A phenylalanine lies on a β-strand of the target, an aromatic ring in a site otherwise rich in arginine and lysine. The target is a DUF5680 domain-containing protein from an unclassified member of the Parcubacteria group, and the sequence shown may be a single domain of it. The binder is a helical minibinder of 93 residues. All structures and outcomes here are computed, and none has been confirmed by experiment.

Target sequence: MSTSQLNKFLVKAKISTYASSGESEEKLFPDGSKEFEFRKKELKYRDRYFGFNPFLGQEVVFQKGKIVWGMNYYSEIISKIIPPKQVYQFLQRALKKIPDGKPFRGPRRFKKDNFQYFNEVKGVVEKFEGEEKIFYKRKLIYRLIYHGGVVMEFFS

Starting binder: QASPGETKEDYLRRMREALEAGDFKALLEVADQKVAKFGEPEVPDEVLERALEAAKNSDSPEAVGELVEFVDVYGDDEHEKRLREIVAAWLAR

Predicted starting complex, target first:
């Protein structure tokens, strides 16, 4: 699978997840985790996470049932001045603006009302790390760190 | 942690240099890097004013687009209001 094919698939999968359509609705598990899936042809995307604040989770891509890519993430709401529901509503708005070819959370930058979203990534889809932040009235209220890349079963 | 060449003042200087060079992609990059390094999204009013003036005087759709994004994200409500006026005038040409 080429880098371009992976990027296109990941962007589609993440938009589908953020749109909360019937096919990308969360599934709840007995261990308290929540999961989204997206499938297209031989590719399956899975995003599974635990908690509310903080939360942690993992996104993976399978090709013909074998893992080929993954991303781990961990987040927290740092300030209590804004209800978590409002922070997450803004975050969802930002994540829906994920740019083509850059499947790392949301856009580089985005502002709506008094909320500012920033996303800084080092690397490429094959190996990356990054951090997204939300500010309210220019004060940091939320952060999430992430990292991941291609996964290989045979050679390291 | 910053070396002497990577203080907040160094990022401000780089923003000014980017404006003088007409390199507005660099302006955005430097501003974003300052946020990433220091967790402080504030940009001096003087930089925002110069970005607005550059947008007003530019004939380049790419440059206007970059400046619009900079002011929209880093500016306050007053900067955004003036930006909308500049964009409207630009589209009316």
């Amino acid at each position: 699978m080429s880098t371009s094919q992976l990027n296109k698939f990941l962007v589609k999968a993440k938009i589908s997840t953020y749109a909360s359509s019937g096919e990308s609705e969360e599934k709840l598990f007995p261990d308290g985790s929540k999961e989204f899936e997206f499938r297209k042809k031989e590719l399956k995307y899975r995003d599974r996470y635990f908690g509310f604040n903080p939360f942690l989770g993992q996104e993976v891509v399978f090709q013909k049932g074998k893992i080929v890519w993954g991303m781990n993430y961990y987040s927290e709401i740092i300030s209590k001045i804004i209800p978590p529901k409002q922070v997450y509503q803004f975050l969802q708005r930002a994540l829906k603006k994920i740019p083509d070819g850059k499947p790392f959370r949301g856009p580089r930058r985005f502002k709506k009302d008094n909320f500012q979203y920033f996303n800084e990534v080092k690397g490429v889809v094959e190996k990356f790390e990054g951090e997204e932040k939300i500010f309210y009235k220019r004060k940091l209220i939320y952060r999430l760190i992430y990292h991941g890349g291609v996964v290989m079963e045979f050679f390291s | 942690q910053a070396s002497p060449g990577e203080t907040k003042e160094d990022y401000l200087r780089r923003m000014r240099e980017a404006l003088e060079a007409g390199d507005f992609k660099a302006l955005l990059e430097v501003a974003d890097q300052k946020v990433a390094k220091f967790g402080e999204p504030e940009v001096p009013d003087e930089v925002l004013e110069r970005a607005l003036e550059a947008a007003k005087n530019s004939d380049s759709p790419e440059a206007v687009g970059e400046l619009v994004e900079f002011v929209d994200v880093y500016g306050d409500d007053e900067h955004e209001k003036r930006l909308r006026e500049i964009v409207a005038a630009w589209l009316a040409r």

That phenylalanine is the target's Phe118. Around it, strands carry Arg109, Lys111, Gln116, Lys133 and Phe135, while loops supply Arg108 and Arg138. The binder faces them mainly with its second and fourth helices and adjoining loops. Each step alters the best design so far and is judged against it.

## Step 1: Position 35

The binder's Val35, in helix 2, rests against the target's Phe118 and Phe135, and its backbone forms a hydrogen bond with Lys133. Changing Val35 to Leu is predicted to impair binding severely. The complex can no longer be modelled reliably, so the leucine's contacts are unknown. Leucine suits aromatic neighbors chemically, but its longer reach may fit poorly in this particular version of the binder. The starting design stays.

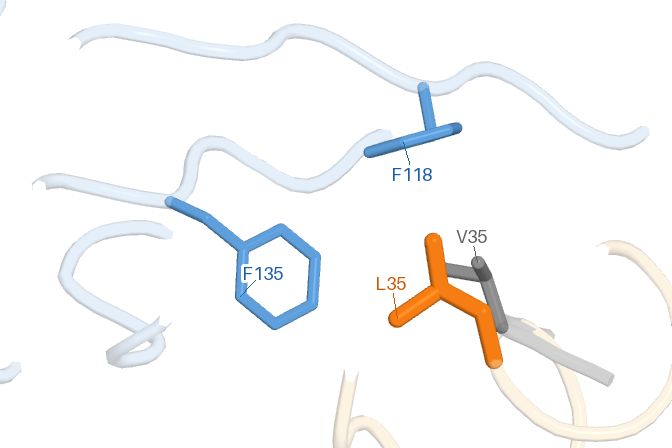
Val35 to Leu, with the old side chain in gray, the new one in orange, and the target's Phe118 and Phe135 in blue. Only one of the repeated predictions is pictured each time, with dashes for its possible hydrogen bonds; the text goes by what most predictions agree on, which may be fewer bonds.

## Step 2: Positions 28 and 72

Two binder substitutions come together, Leu28 to Trp and Asp72 to Glu. Leu28, in helix 2, lies against the target's Arg109, and Asp72, in helix 4, only grazes Lys111. The pair is predicted to diminish binding greatly, and no dependable arrangement of the two proteins emerges. The bulky indole may crowd Arg109, although the longer acid could also be responsible. Neither is kept.

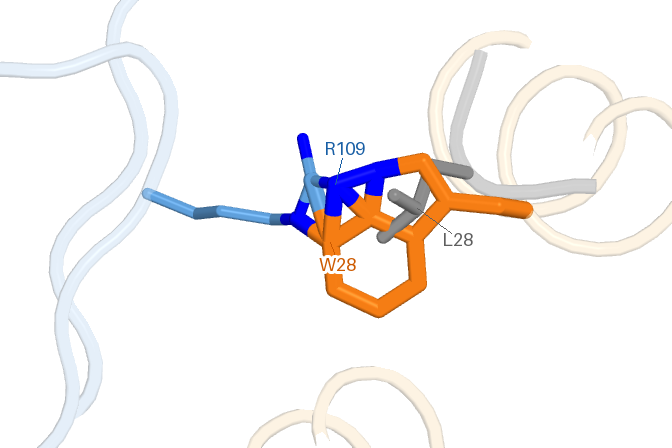
Leu28 to Trp, shown with the target's Arg109.

## Step 3: Positions 28 and 29

This step changes the binder's Leu28 to Ile and Glu29 to Ser. Beside the leucine's contact with Arg109, Glu29 forms a salt bridge with the target's Arg108, though it also sits near the like charge of Glu120. Together the substitutions are predicted to impair binding sharply.

Ile28 still touches Arg109, but Ser29 makes no lasting contact, and the backbone bond from Val35 to Lys133 disappears. Helix 2 may sit less well with the altered side chains, but these contacts do not single out a cause. The starting design remains the best so far.

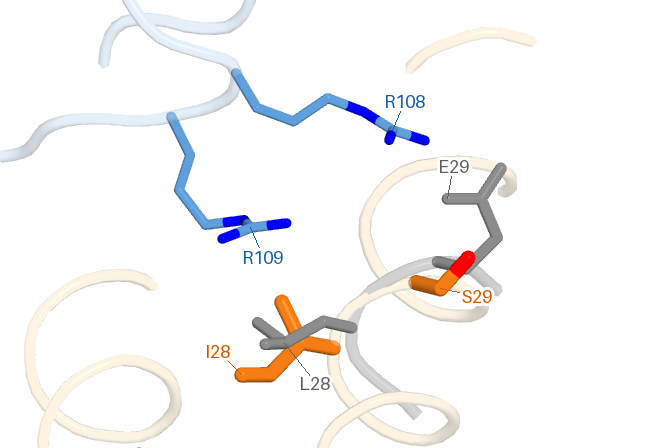
Leu28 to Ile and Glu29 to Ser, with the target's Arg108 and Arg109.

## Step 4: Position 73

In helix 4, the binder's Val73 touches the target's Arg109 and Phe118 and hydrogen-bonds through its backbone to Gln116. The substitution of Val73 to Phe is predicted to improve binding.

The ring keeps those contacts and also lies against Phe110, Gln116 and Tyr117. It probably covers strand surface that valine is too short to reach, and an aromatic face pairs well with both arginine and other rings. Elsewhere, the binder's Asp32 gains contact with Phe118 as Pro41 loses it. The Glu29 salt bridge and the Val35 backbone bond also go, so neither seems essential in this setting. Phe73 is carried forward.

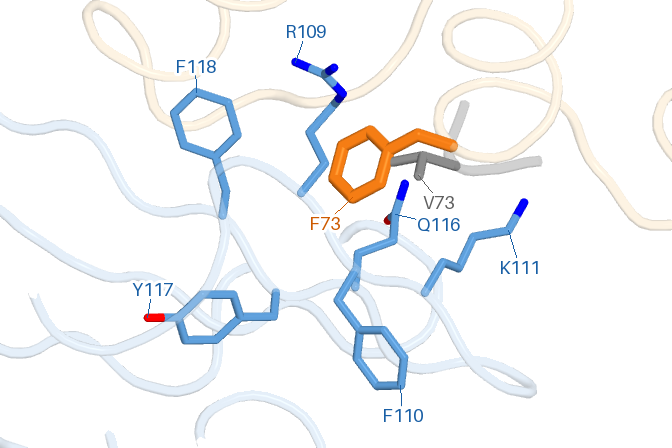
Val73 to Phe among the target's Arg109, Phe110, Lys111, Gln116, Tyr117 and Phe118.

## Step 5: Position 36

The binder's Ala36, in helix 2, nestles against the target's Phe118 and Glu120, with a backbone hydrogen bond to Lys133. Changing Ala36 to Tyr is predicted to diminish binding. The tyrosine retains Glu120 and the backbone bond and reaches out to hydrogen-bond with Lys122, but it no longer touches Phe118. A small side chain likely lets the helix settle close to the strands, an advantage the new hydrogen bond does not replace. Alanine stays.

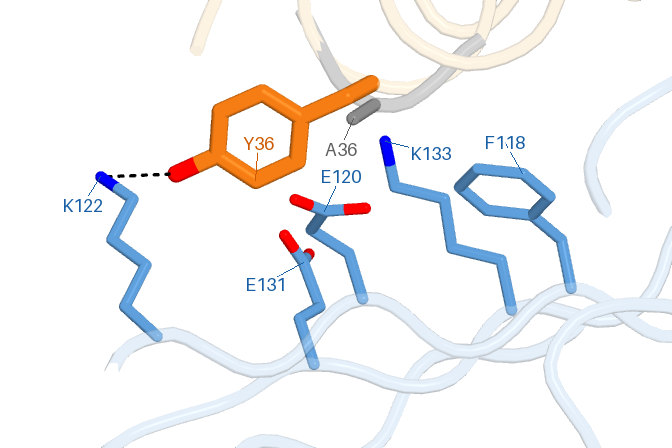
Ala36 to Tyr, with the target's Phe118, Glu120, Lys122, Glu131 and Lys133.

## Step 6: Positions 5 and 82

The binder's Gly5, in a loop, and Arg82, in helix 5, have no persistent contact with the target. With Gly5 to Asn and Arg82 to Gln, predicted binding is essentially unchanged. The new residues also stay clear of the target, which probably explains the indifference. They are not carried forward.

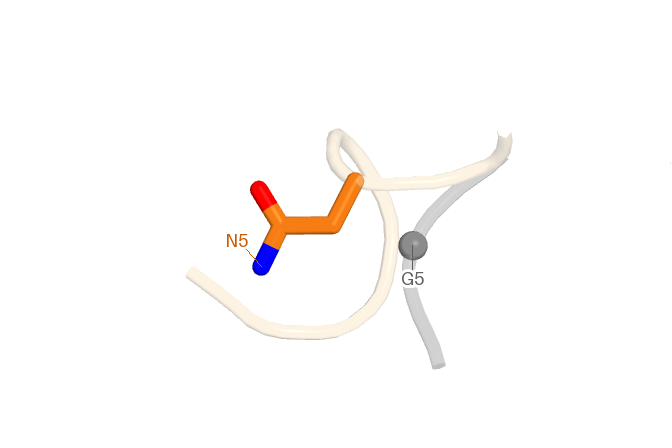
Gly5 to Asn, with no target residue near enough to be drawn.

## Step 7: Positions 41 and 71

Here the binder changes Pro41 to Trp and Val71 to Glu. Pro41, in the loop after helix 2, fits against the target's Gln116, Phe135 and Arg138, while Val71, in helix 4, just brushes Lys111. This combination is predicted to impair binding heavily, leaving the binder's placement uncertain. Tryptophan may be too large for the proline's niche, or the charge at 71 may disturb the binder's own packing. Both are discarded.

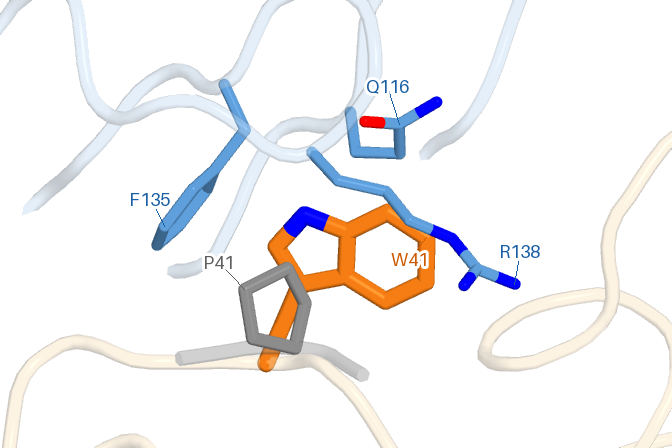
Pro41 to Trp beside the target's Gln116, Phe135 and Arg138.

## Step 8: Position 36

The next substitution is Ala36 to Met, again replacing the binder's methyl group beside the target's Phe118 and Glu120. It is predicted to diminish binding by a wide margin.

Methionine keeps the alanine's contacts and adds Glu131, but the binder's Phe73 loses touch with Tyr117. Extra bulk on helix 2 may shift the whole binder enough to loosen that ring. Both larger residues tried here fare worse than alanine, which is retained, although size alone does not explain why methionine costs more than tyrosine.

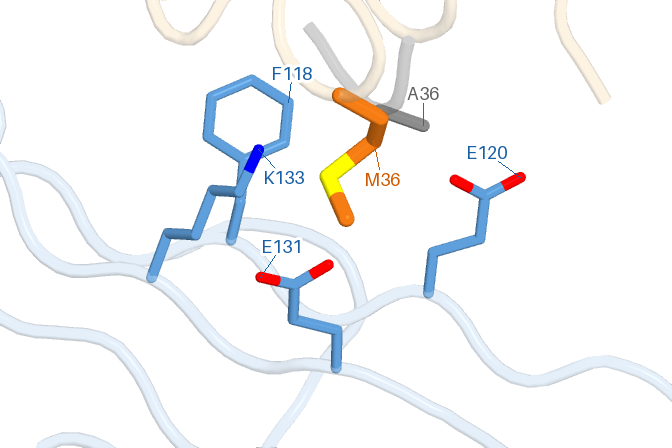
Ala36 to Met, with the target's Phe118, Glu120, Glu131 and Lys133.

## Step 9: Positions 32 and 80

Two of the binder's acids are replaced, Asp32 to Ser and Glu80 to Trp. Asp32, in helix 2, forms salt bridges with the target's Arg108 and Arg109 and touches Phe118. Glu80, in helix 5, pairs with Lys111. The double substitution is predicted to impair binding drastically, and it yields no trustworthy model of the complex. Losing the carboxylate that engages the neighboring arginines is a plausible cause, but the tryptophan may contribute. Both acids stay.

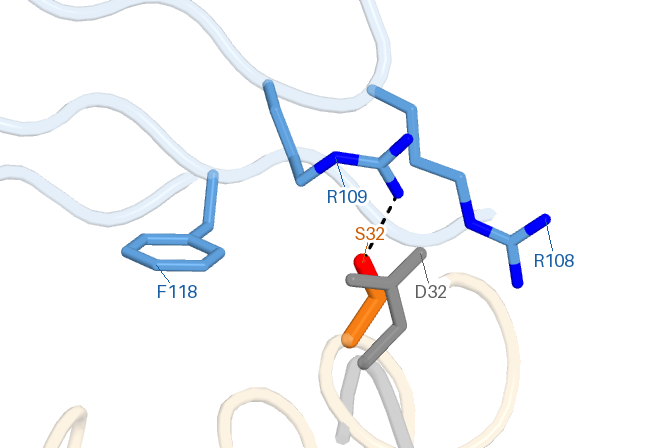
Asp32 to Ser, with the target's Arg108, Arg109 and Phe118.

## Step 10: Positions 42 and 85

The binder's loop residue Glu42 leans on the target's Arg138, whereas Glu85, in helix 5, makes no regular contact. Changing Glu42 to Asp and Glu85 to Pro leaves predicted binding about the same. Asp42 still meets Arg138, suggesting that a shorter acid serves as well. Pro85 remains off the interface, and although proline often disrupts helices, no net cost appears here. The best design so far keeps its glutamates.

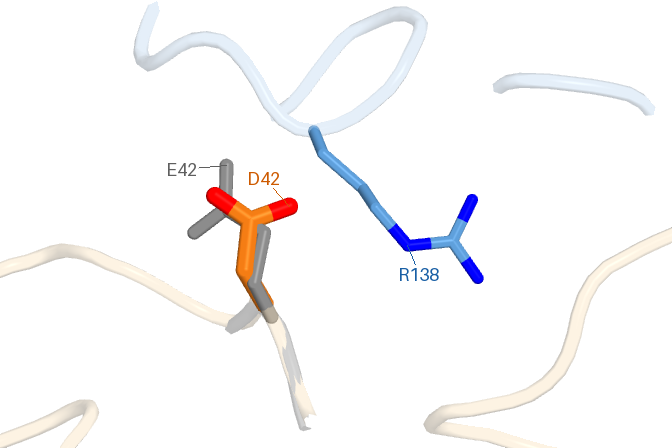
Glu42 to Asp next to the target's Arg138.

## Step 11: Positions 40 and 80

This step combines Glu40 to Leu with Glu80 to Asp. The binder's Glu40, in the loop, makes only glancing contact with the target's Phe135, and Glu80 holds its salt bridge to Lys111. A steep loss follows: the pair is predicted to diminish binding so far that the complex cannot be modelled with confidence. The old contacts offer little explanation, though removing an acid near the target's Arg138 might matter. Neither substitution is kept.

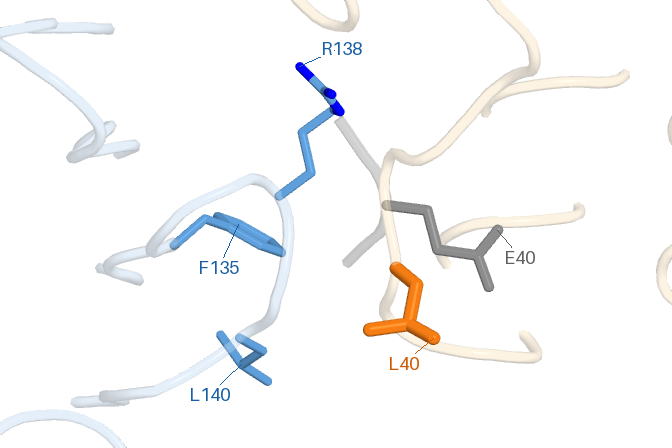
Glu40 to Leu, with the target's Phe135, Arg138 and Leu140.

## Step 12: Positions 41 and 74

The binder's substitutions are Pro41 to Tyr and Tyr74 to Gln. The proline sits against the target's Gln116, Phe135 and Arg138, and Tyr74, in helix 4, offers a backbone hydrogen bond to Arg138. The changes are predicted to impair binding profoundly, with no credible binding arrangement.

Glutamine could make the same backbone bond, but it may not support the helix as the ring does. As in step 7, a large aromatic also displaces a compact, rigid proline, which may distort the loop. Neither step isolates position 41, and the original residues stay.

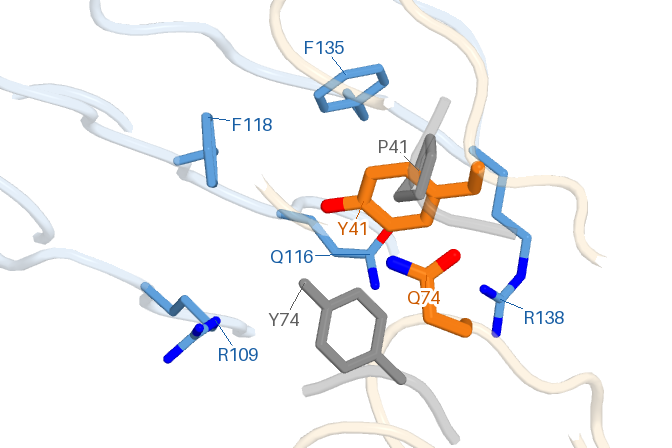
Pro41 to Tyr and Tyr74 to Gln, with the target's Arg109, Gln116, Phe118, Phe135 and Arg138.

## Step 13: Position 80

Glu80 to Asn removes the binder's charge opposite the target's Lys111. Predicted binding hardly moves. Asn80 scarcely reaches the lysine, so the salt bridge appears dispensable, perhaps because water competes for both charges. This shifts suspicion in steps 9 and 11 toward Asp32 to Ser and Glu40 to Leu, although tryptophan and aspartate at 80 are never tested alone. With nothing gained, Glu80 is retained.

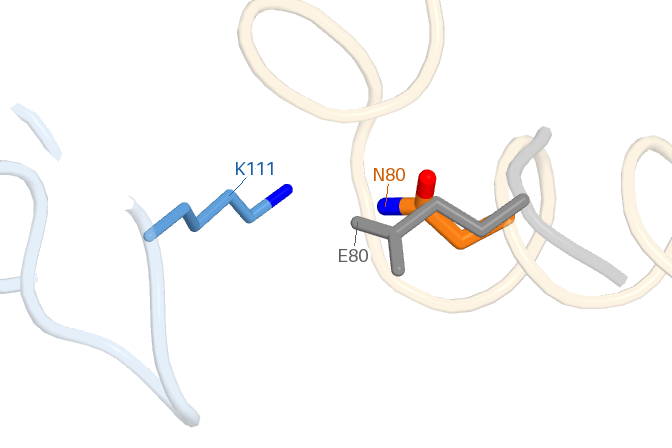
Glu80 to Asn, opposite the target's Lys111.

## Step 14: Position 39

The binder's Gly39, in the loop after helix 2, only skims the target's Lys133 and Phe135. Gly39 to Gln makes no appreciable difference to predicted binding. The glutamine lies along Lys133 and Leu140, while the binder's Ala36 loses contact with Glu120. There seems to be room for a side chain here, but added contact need not bring a net benefit. Glycine stays.

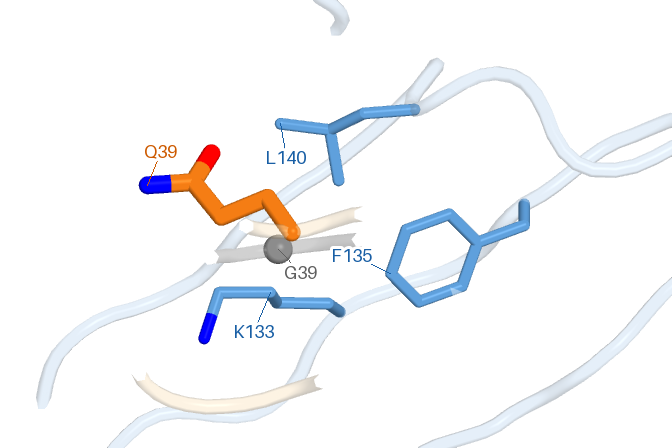
Gly39 to Gln, with the target's Lys133, Phe135 and Leu140.

## Step 15: Positions 35 and 39

Val35 to Leu is now paired with Gly39 to Asn. In the best design so far, the valine touches the target's Phe118 and Phe135, and the glycine lightly meets Lys133 and Phe135. Together these substitutions are predicted to boost binding.

Leu35 lies against both rings. Asn39 contacts Lys133 and Leu140, as glutamine did, and also hydrogen-bonds to Lys133, while Ala36 again loses Glu120. The shorter amide may be better placed to meet the lysine, and leucine may cover the rings more fully, but neither can be credited alone. The same leucine was very costly in step 1, so its effect appears to depend on Phe73, Asn39 or both. The pair is carried forward.

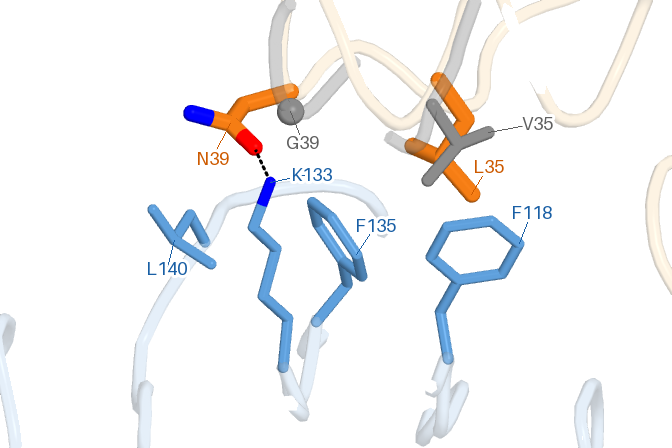
Val35 to Leu and Gly39 to Asn, with the target's Phe118, Lys133, Phe135 and Leu140.

## What the site favors

The best design overall carries Val35 to Leu, Gly39 to Asn and Val73 to Phe. Its interface is modelled with confidence, and it is predicted to bind far better than the starting design.

Final binder: QASPGETKEDYLRRMREALEAGDFKALLEVADQKLAKFNEPEVPDEVLERALEAAKNSDSPEAVGELVEFVDFYGDDEHEKRLREIVAAWLAR

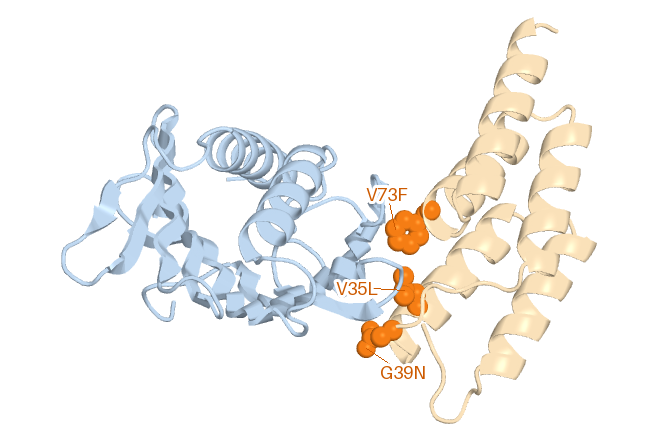
The whole final complex, with the target in pale blue, the binder in pale orange, and the side chains that differ from the start as orange spheres.

The predictions favor close nonpolar packing around the target's Phe118, bordered by polar partners for its basic residues. The clearest preference is an aromatic ring at binder position 73, spanning Arg109, Phe110 and Gln116 through Phe118. Position 35 suits an aliphatic side chain against Phe118 and Phe135, with leucine favored in the company of Phe73 and of Asn39, which hydrogen-bonds to Lys133. Position 36 does best as a small alanine.

On evidence from paired substitutions, the predictions also favor keeping Asp32 opposite Arg108 and Arg109, Leu28 against Arg109, and Glu40, Pro41 and Tyr74 near Phe135 and Arg138. In the final model, Glu69 adds a salt bridge to Arg109, and the backbone from 72 to 75 bonds to Lys111, Gln116 and Arg138. Position 42 appears to accept either acid, and position 80 can do without its charge. The predictions argue against bulk at 36, probably against large aromatics at 28 and 41, and against assuming that a substitution behaves alike in every background.